Fitting a minibinder to a bacterial four-helix bundle

The surface this binder covers is mostly helical, with leucine, valine and tyrosine side chains lying among charged ones and short loops at the edges. It belongs to a four-helix bundle protein from the Bacteria candidate phyla, and the binder is a 68-residue design with three helices.

Target sequence: MKSFEDLDAWKVAMDLVEEIYAITRTFPKEEVFGLTSQVRRASTSIVANIAEGFCRHTYADKANRYVIARGESGEVKTYLLVALRLKIVPSDQLKRAFELVERTGKLLSGLIKSTRNL

Starting binder: EPEPSPGEEAALRSYLDLPRKAAAAGGDSPEARAKFREAQRITLRRALKRDDLSPEVRAAFEEQLENL

Backbone model:
Amino acid sequence: MKSFEDLDAWKVAMDLVEEIYAITRTFPKEEVFGLTSQVRRASTSIVANIAEGFCRHTYADKANRYVIARGESGEVKTYLLVALRLKIVPSDQLKRAFELVERTGKLLSGLIKSTRNL
Amino acid sequence: EPEPSPGEEAALRSYLDLPRKAAAAGGDSPEARAKFREAQRITLRRALKRDDLSPEVRAAFEEQLENL
């Protein structure tokens, strides 16, 4: 039996969530209700929307949920750029998160395309 | 790595203000999230009218706006 846990997009999105939570522990406390909370929320929303899409009945519904997940990955990338440009943390702490969000977005684009071909 | 221009910094901080305003208003209702997304669209459109955004920030704002 296949599970959403077998999807590469889900696996890499989970790695992204772990990385986001790790790096945001070092964010300044004044960001708790701003940048920290929103990047964490957007990252977990990626995972939730992938799982929901897998569980939807029609391929059109599946693809729509995966599009939402890709939008959330774009939001995470934007928050990481904000953190970088405003020097919220040293740039080297963000390198892995940028790599993971790029991979997540590419995997979601592939998942959307493959789903639409069914 | 160069500092952001004052205009880019203002755009980035305006973008950050949205989560703080949403948290102060308190709520995860579908209506509250829709208002937050619309505020994001308005803020991104305003920021993208600037001519002093770095290419990376401009591309990210454009990508997010396209996906909202």
């Amino acid at each position: 039996m296949k599970s959403f846990e077998d999807l590469d997009a889900w696996k890499v999105a989970m790695d992204l969530v772990e990385e986001i939570y790790a790096i945001t522990r070092t964010f300044p406390k004044e960001e708790v209700f701003g940048l920290t909370s929103q990047v964490r929320r957007a990252s977990t929303s990626i995972v939730a929307n992938i799982a929901e899409g897998f569980c939807r009945h029609t391929y059109a519904d599946k693809a729509n949920r995966y599009v939402i997940a890709r939008g959330e990955s774009g939001e995470v990338k934007t928050y990481l750029l904000v953190a970088l440009r405003l020097k919220i943390v040293p740039s080297d702490q963000l390198k892995r998160a940028f790599e993971l969000v790029e991979r997540t977005g590419k995997l979601l684009s592939g998942l959307i395309k493959s789903t639409r071909n069914l | 790595e160069p500092e952001p221009s004052p205009g880019e910094e203002a755009a980035l901080r305006s973008y950050l203000d949205l989560p703080r305003k949403a948290a102060a208003a308190g709520g995860d209702s579908p209506e509250a999230r829709a208002k937050f997304r619309e505020a994001q669209r308005i803020t991104l459109r305003r920021a993208l009218k600037r001519d002093d955004l770095s290419p990376e920030v401009r591309a990210a704002f454009e990508e997010q706006l396209e996906n909202l």

Nothing here is measured: both the structures and the changes in binding come from a computer model's assessment of each variant. Every step makes several swaps in the binder and is compared with the current lead, the best design up to that point.

What does P19L/T43N/E56R do to the starting design? Pro19, in the binder's first helix, rests on the target's Gln38. Thr43 has no steady partner, and Glu56, in the third helix, only grazes the target's Leu81.

Prediction: The variant outperforms the start in silico and becomes the current lead. Leu19 reaches the target's Leu35, Gln38 and Tyr79, Arg56 lies against its Leu81 and Phe98, and Asn43 stays clear. The binder's Glu1 and Glu3 gain salt bridges to the target's Arg85 and Lys87, while the binder's Tyr15 and Leu16 slip off the target's Val82. Fuller nonpolar packing may explain the gain, though no swap can claim it alone.

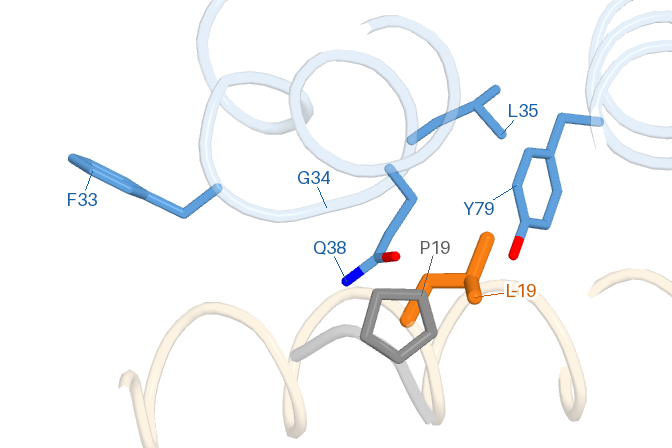
P19L near the target's Leu35, Gln38 and Tyr79, with the old side chain gray, the new one orange and target residues blue, as in the other close-ups. Each close-up shows one of several predicted models, with close polar atoms joined by dashes; only those that persist from model to model count as bonds in the text.

How does Y15R/L19Q/V57T/Q64R fare? Tyr15 and Leu19 share the target's Tyr79, with Leu19 also on its Leu35 and Gln38. Val57 meets the target's Leu81 and Arg85, and Gln64 its Glu75 and Thr78.

Prediction: It ranks far worse, and the model cannot place the binder reliably. Three largely nonpolar side chains turn polar together, which probably weakens the packing.

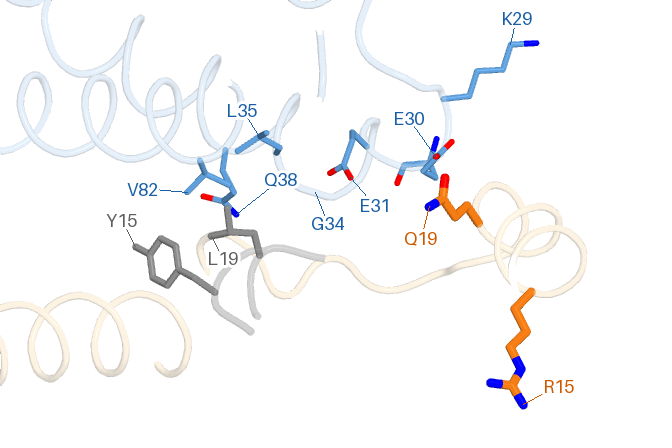
L19Q and Y15R overlaid on the lead's pose, near the target's Glu31, Leu35, Gln38 and Val82.

What about R13F/F61Q? Arg13, in the first helix, leans on the target's Leu86, and Phe61, in the third, covers its Thr78.

Prediction: Predicted binding is sharply reduced, with no dependable binding arrangement. Glutamine may be a poor substitute for the broad nonpolar ring at 61, but the swap at 13 could also contribute.

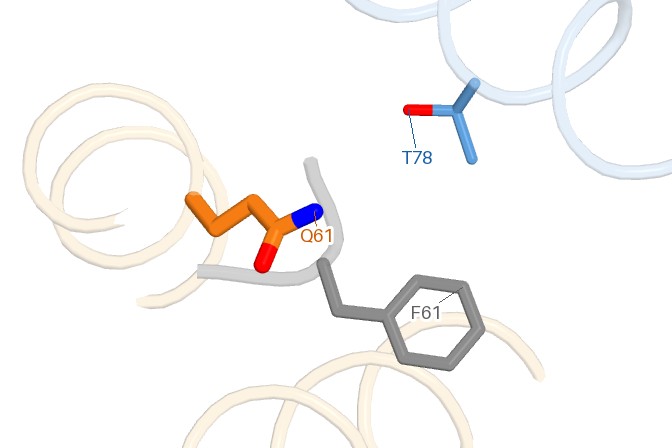
F61Q overlaid on the lead's pose, beside the target's Thr78.

How does the lead respond to E1F/R20K? Glu1, at the tip of the binder's opening loop, pairs with the target's Arg85. Arg20, in the first helix, forms a salt bridge with the target's Glu31.

Prediction: The predicted effect is negative. Phe1 settles against the target's Leu84 and Ser91, while Lys20 only brushes Glu31 and its neighbors. Losing both salt bridges is the likely cost. Lysine keeps the charge, but it is shorter than arginine and offers fewer hydrogen bonds.

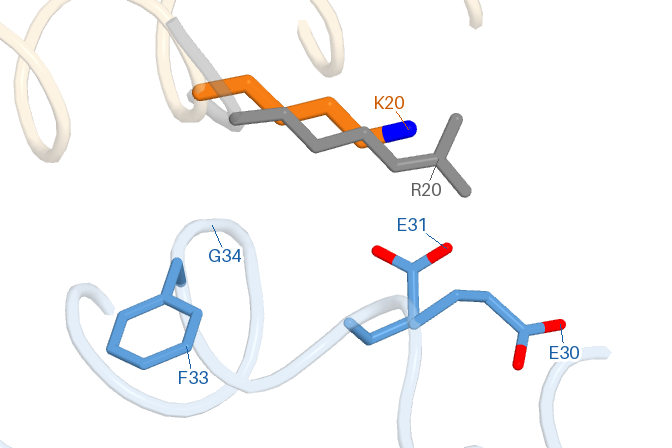
R20K beside the target's Glu30, Glu31, Phe33 and Gly34.

What follows from E8R/R20D? Both positions lie in the first helix, where Glu8 forms a salt bridge with the target's Arg85 and Arg20 with its Glu31.

Prediction: The variant underperforms badly in silico and finds no convincing placement. In the lead's arrangement each new side chain would face its own charge, so repulsion is a plausible cause.

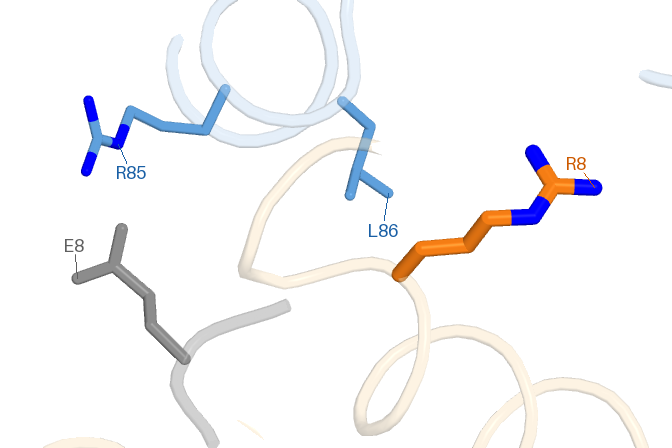
E8R overlaid on the lead's pose, near the target's Arg85 and Leu86.

Where does L12Y/A22F/E63Q land? Leu12 nestles among the target's Val82, Arg85 and Leu86. Ala22 is just within reach of the target's Gln38, and Glu63 pairs with its Lys77.

Prediction: It lands far below the current lead, and the modelled complex is uncertain. Tyrosine may be too bulky for the space leucine fills, although the added ring at 22 and the lost charge at 63 are also suspects.

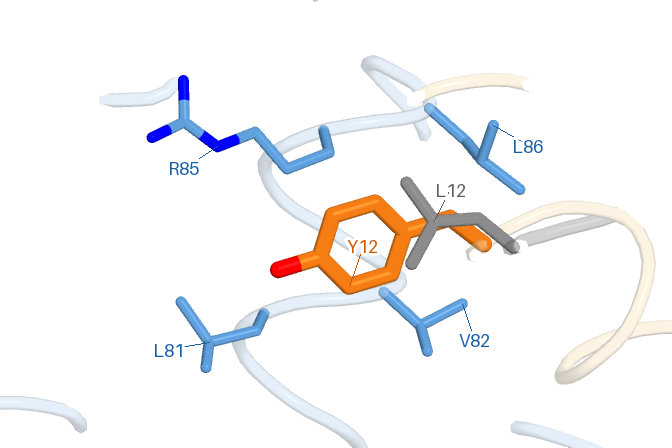
L12Y among the target's Leu81, Val82, Arg85 and Leu86.

What comes of E3D/Q64R? Glu3, in the opening loop, holds a salt bridge with the target's Lys87. Gln64, in the third helix, lies against the target's Glu75 and Thr78.

Prediction: Predicted binding is improved, making this the current lead. Asp3 keeps the bridge to the target's Lys87, and Arg64 adds one to its Glu75, despite coming near the target's like-charged Arg41. That new pair is a plausible source of the gain, though it is not tested alone. Q64R was also in the second step, a reminder that a group's result need not apply to each member.

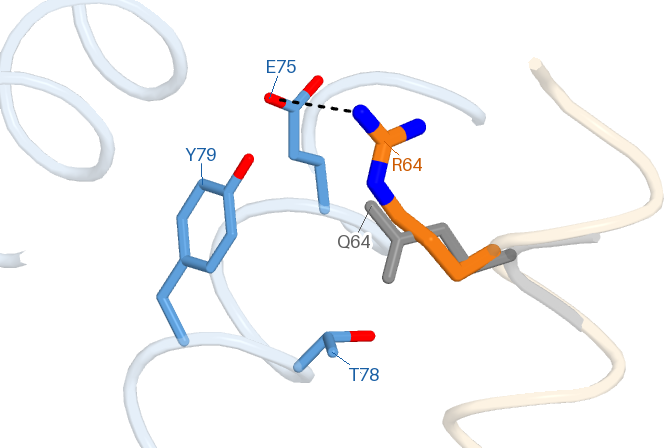
Q64R beside the target's Glu75, Thr78 and Tyr79.

What happens with F36S/F61L/R64N/N67Q? Phe36, in the second helix, sits on the target's Gln38. In the third, Phe61 covers the target's Thr78, Arg64 pairs with its Glu75 and Asn67 touches its Gly71.

Prediction: The predicted effect is strongly negative, with the binder's position left in doubt. Two aromatic rings and a salt-bridging charge disappear at once, which may strip away too much contact or loosen the binder's own fold.

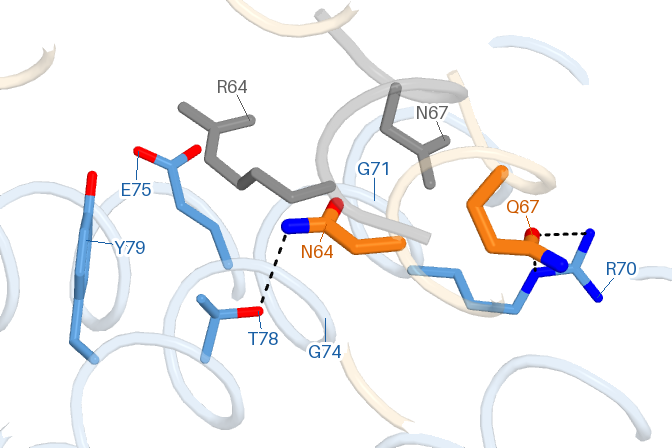
R64N and N67Q near the target's Gly71, Gly74, Glu75 and Thr78.

How does L19S/A23S/F36D/V57W compare? Leu19 now contacts the target's Gly34, Gln38 and Tyr79, and Ala23 its Phe33. Phe36 rests on the target's Gln38, and Val57 on its Leu81 and Arg85.

Prediction: This variant ranks much worse and yields no trustworthy complex. Small polar residues probably cannot replace the packing at 19 and 36, and tryptophan may crowd the place valine occupies.

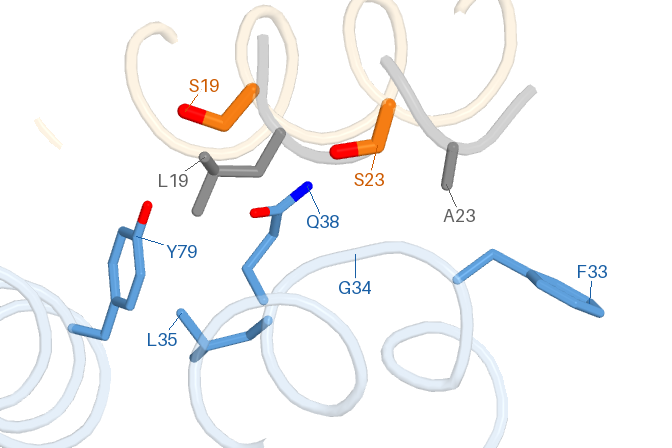
L19S and A23S overlaid on the lead's pose, near the target's Phe33, Gly34, Gln38 and Tyr79.

What is the effect of D3R/R56A? Asp3 pairs with the target's Lys87, while Arg56 stretches across its Leu81 and Phe98.

Prediction: Predicted binding is greatly reduced. Arg3 hardly meets the target's Arg85 and Lys87, Ala56 only skims its Leu81, and the binder's Leu16 loses the target's Leu86. The likely lessons are that this positive patch prefers an acidic partner and that alanine is too short at 56, but the two cannot be separated.

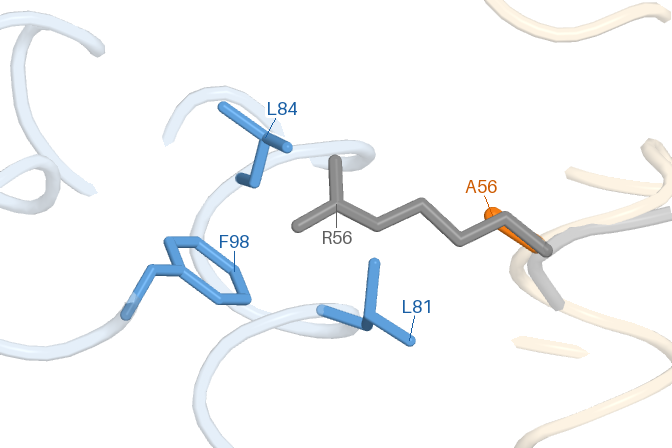
R56A near the target's Leu81, Leu84 and Phe98.

What does the model make of Y15M/A23F/Q40Y/N67L? Tyr15 lies against the target's Tyr79, which Gln40, in the second helix, only just reaches. Ala23 touches the target's Phe33, and Asn67 its Gly71.

Prediction: The design underperforms in silico. Met15 shifts to the target's Val82, Phe23 meets its Phe33 and Ser37, Tyr40 takes up its Tyr79, and Leu67 drifts from its Gly71. The binder's Phe36 leaves the target's Gln38, and Ala60 loses a backbone hydrogen bond to the target's Thr78. The new packing apparently does not repay these losses.

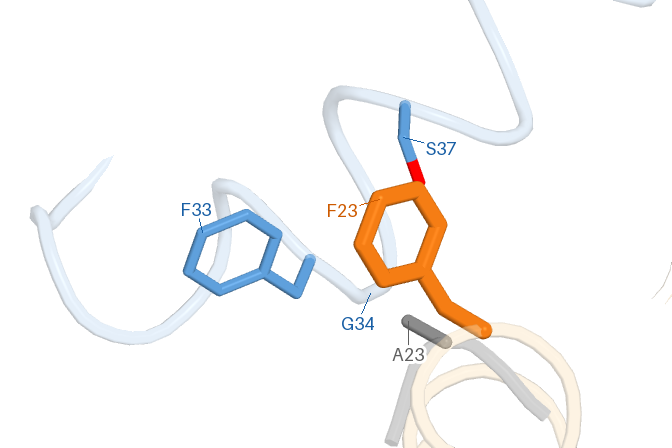
A23F beside the target's Phe33, Gly34 and Ser37.

How does A25T/S29T/A39R/R50H turn out? Ala25 and Ala39 sit in the first and second helices, Ser29 and Arg50 in loops, and none has lasting contact with the target.

Prediction: It ranks better and takes over as the current lead. The new residues also stay off the target, whose Gly34 now meets the binder's Arg20 instead of Leu19. The contacts do not explain the gain.

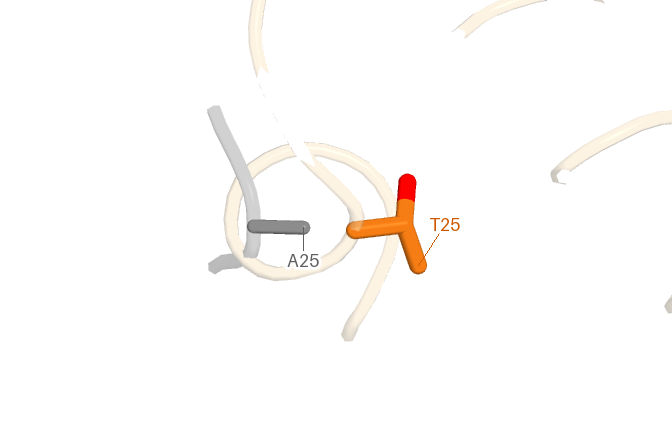
A25T, with no target residue close enough to draw.

What does R20S/R56H/A60Q/E63P bring? Arg20 pairs with the target's Glu31 and rests on its Gly34, and Arg56 lies on its Leu81. Ala60 lightly touches the target's Thr78 and Leu81, and Glu63 its Gly74 and Lys77.

Prediction: Predicted binding is heavily reduced, and no clear docking emerges. Serine cannot supply the charge at 20, and proline, lacking a backbone amide hydrogen, may disrupt the third helix.

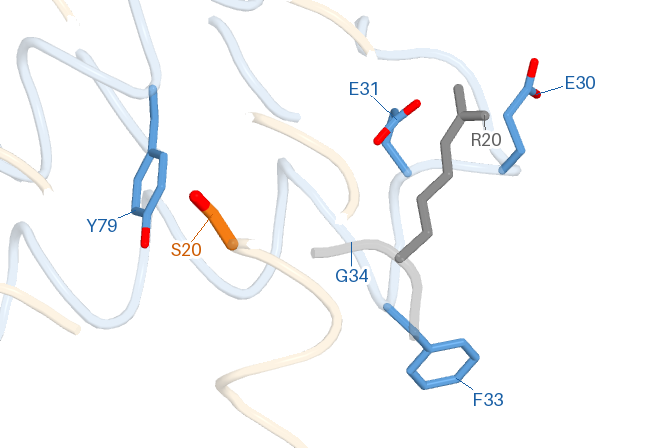
R20S overlaid on the lead's pose, near the target's Glu30, Glu31, Phe33 and Gly34.

Where does D3P/Y15R rank? Asp3 supplies the salt bridge to the target's Lys87, and Tyr15 sits against the target's Tyr79.

Prediction: It ranks far worse, without a credible placement on the target. Both variants carrying Arg15 fare this way, which suggests that a charge suits this aromatic neighborhood poorly. Here the missing acid at 3 could matter just as much.

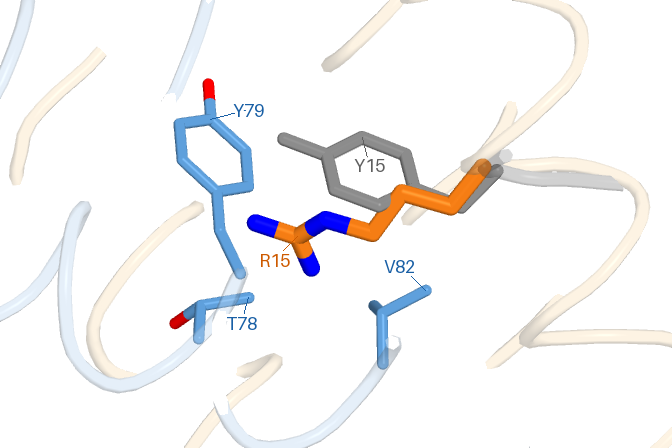
Y15R overlaid on the lead's pose, near the target's Thr78, Tyr79 and Val82.

What changes with L16M/R20Y/R64K? Leu16 sits among the target's Leu35, Val82 and Leu86. Arg20 and Arg64 form salt bridges with the target's Glu31 and Glu75, respectively.

Prediction: The predicted effect is large and negative. Met16 keeps the same neighbors and Lys64 keeps its bridge, but Tyr20 lies on the target's Phe33 instead of pairing with Glu31. The binder's Pro4 also leaves the target's Arg85. The broken pair at 20 is the most visible explanation, although a preserved contact need not be an equally good one.

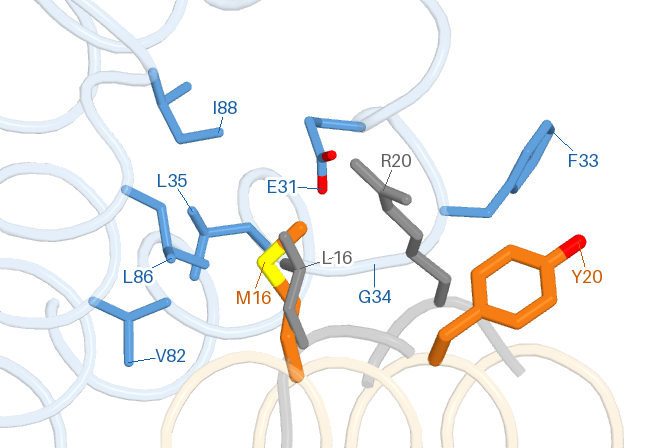
L16M and R20Y near the target's Glu31, Phe33, Leu35, Val82 and Leu86.

How does E9Q/R46G/R56E/A60S perform? Glu9 grazes the target's Leu86, and Arg46, in the second helix, has no regular partner. Arg56 rests on the target's Leu81, while Ala60 skims its Thr78 and Leu81.

Prediction: In silico, it underperforms the current lead. Gln9 and Gly46 add no contacts, Glu56 still meets the target's Leu81, and Ser60 hydrogen-bonds to its Thr78. The binder's Arg20 gains packing on the target's Glu31, while Arg13 loses the target's Leu86. These shifts give no clear reason, though glycine may weaken the second helix.

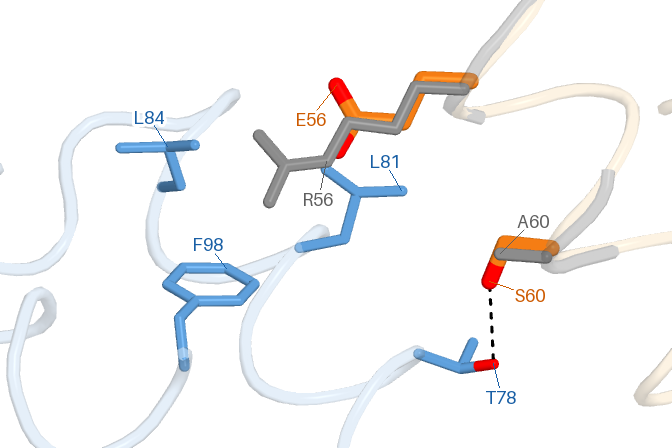
R56E and A60S near the target's Thr78, Leu81, Leu84 and Phe98.

What results from P4F/L12T/A60R/F61L? Pro4 leans on the target's Arg85, and Leu12 on its Val82, Arg85 and Leu86. Ala60 sits just off the target's Thr78 and Leu81, next to Phe61, which covers that threonine.

Prediction: The variant ranks much worse, and the model is unsure where it sits. Smaller side chains at 12 and 61 may leave gaps, while arginine may not fit at 60.

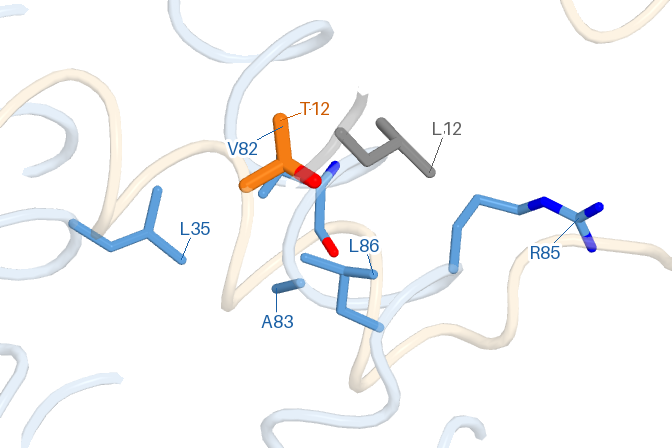
L12T overlaid on the lead's pose, near the target's Val82, Arg85 and Leu86.

How does the design take E8Y/L12N/E63F/R64E? Glu8 pairs with the target's Arg85, and Leu12 fills the space by its Val82 and Leu86. Glu63 brushes the target's Gly74 and Lys77, and Arg64 pairs with its Glu75.

Prediction: Predicted binding is steeply reduced, with no reliable bound structure. The swaps remove two charge pairs, put a polar amide at a nonpolar site and set an acid opposite the target's Glu75, any of which could hurt.

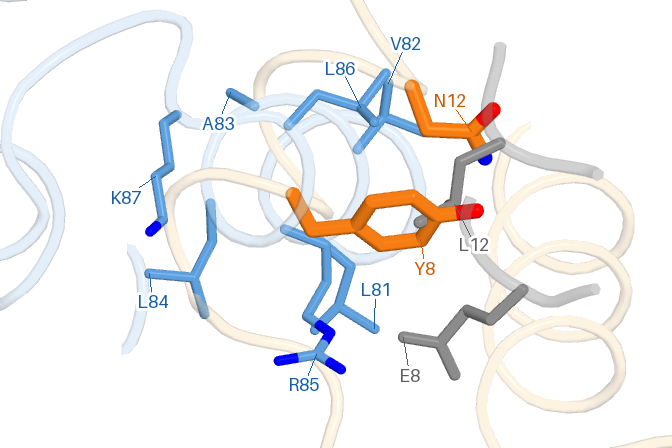
L12N and E8Y overlaid on the lead's pose, near the target's Val82, Arg85, Leu86 and Lys87.

What does D3A/E8K/L16F/R64H do? Asp3, Glu8 and Arg64 form salt bridges with the target's Lys87, Arg85 and Glu75, respectively. Leu16 contacts the target's Leu35, Val82 and Leu86.

Prediction: It underperforms by a wide margin in silico, and its placement is unresolved. All three charge pairs are probably lost or weakened, and phenylalanine may overfill the site at 16.

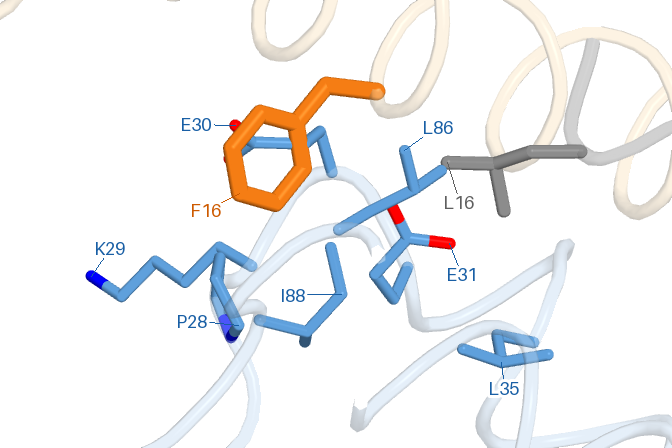
L16F overlaid on the lead's pose, near the target's Glu31, Leu35, Leu86 and Ile88.

The best design overall comes from the twelfth step and carries E3D/P19L/A25T/S29T/A39R/T43N/R50H/E56R/Q64R. It ranks far better than the start, and its interface is predicted with confidence.

Final binder: EPDPSPGEEAALRSYLDLLRKAAATGGDTPEARAKFRERQRINLRRALKHDDLSPRVRAAFEERLENL

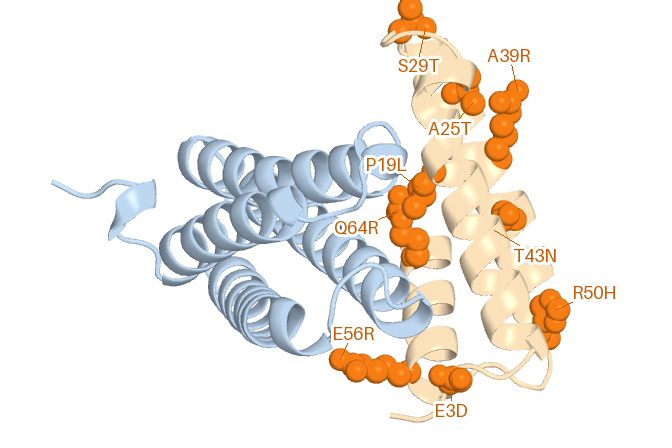
The final complex, with the target pale blue, the binder pale orange and side chains that differ from the start as orange spheres.

What does this target want from a binder? Since the swaps come in groups, each preference is an inference. The predictions favor a nonpolar stripe along the binder's first helix: Leu12 and Leu16 against the target's Val82 and Leu86, and Tyr15 and Leu19 against its Tyr79. On the third helix, they favor the ring of Phe61 over the target's Thr78, a compact Val57 by its Arg85, and a long side chain such as Arg56 across its Leu81.

Around that packing, the predictions favor matched charges: acids at binder positions 1, 3 and 8 for the target's Arg85 and Lys87, Arg20 for its Glu31, and Arg64 for its Glu75. Every variant that replaces Arg20 ranks worse, even the one with lysine. The changes to avoid, by these predictions, are reversing or removing those charges, making the leucines polar or aromatic, and giving up the rings at 15 and 61.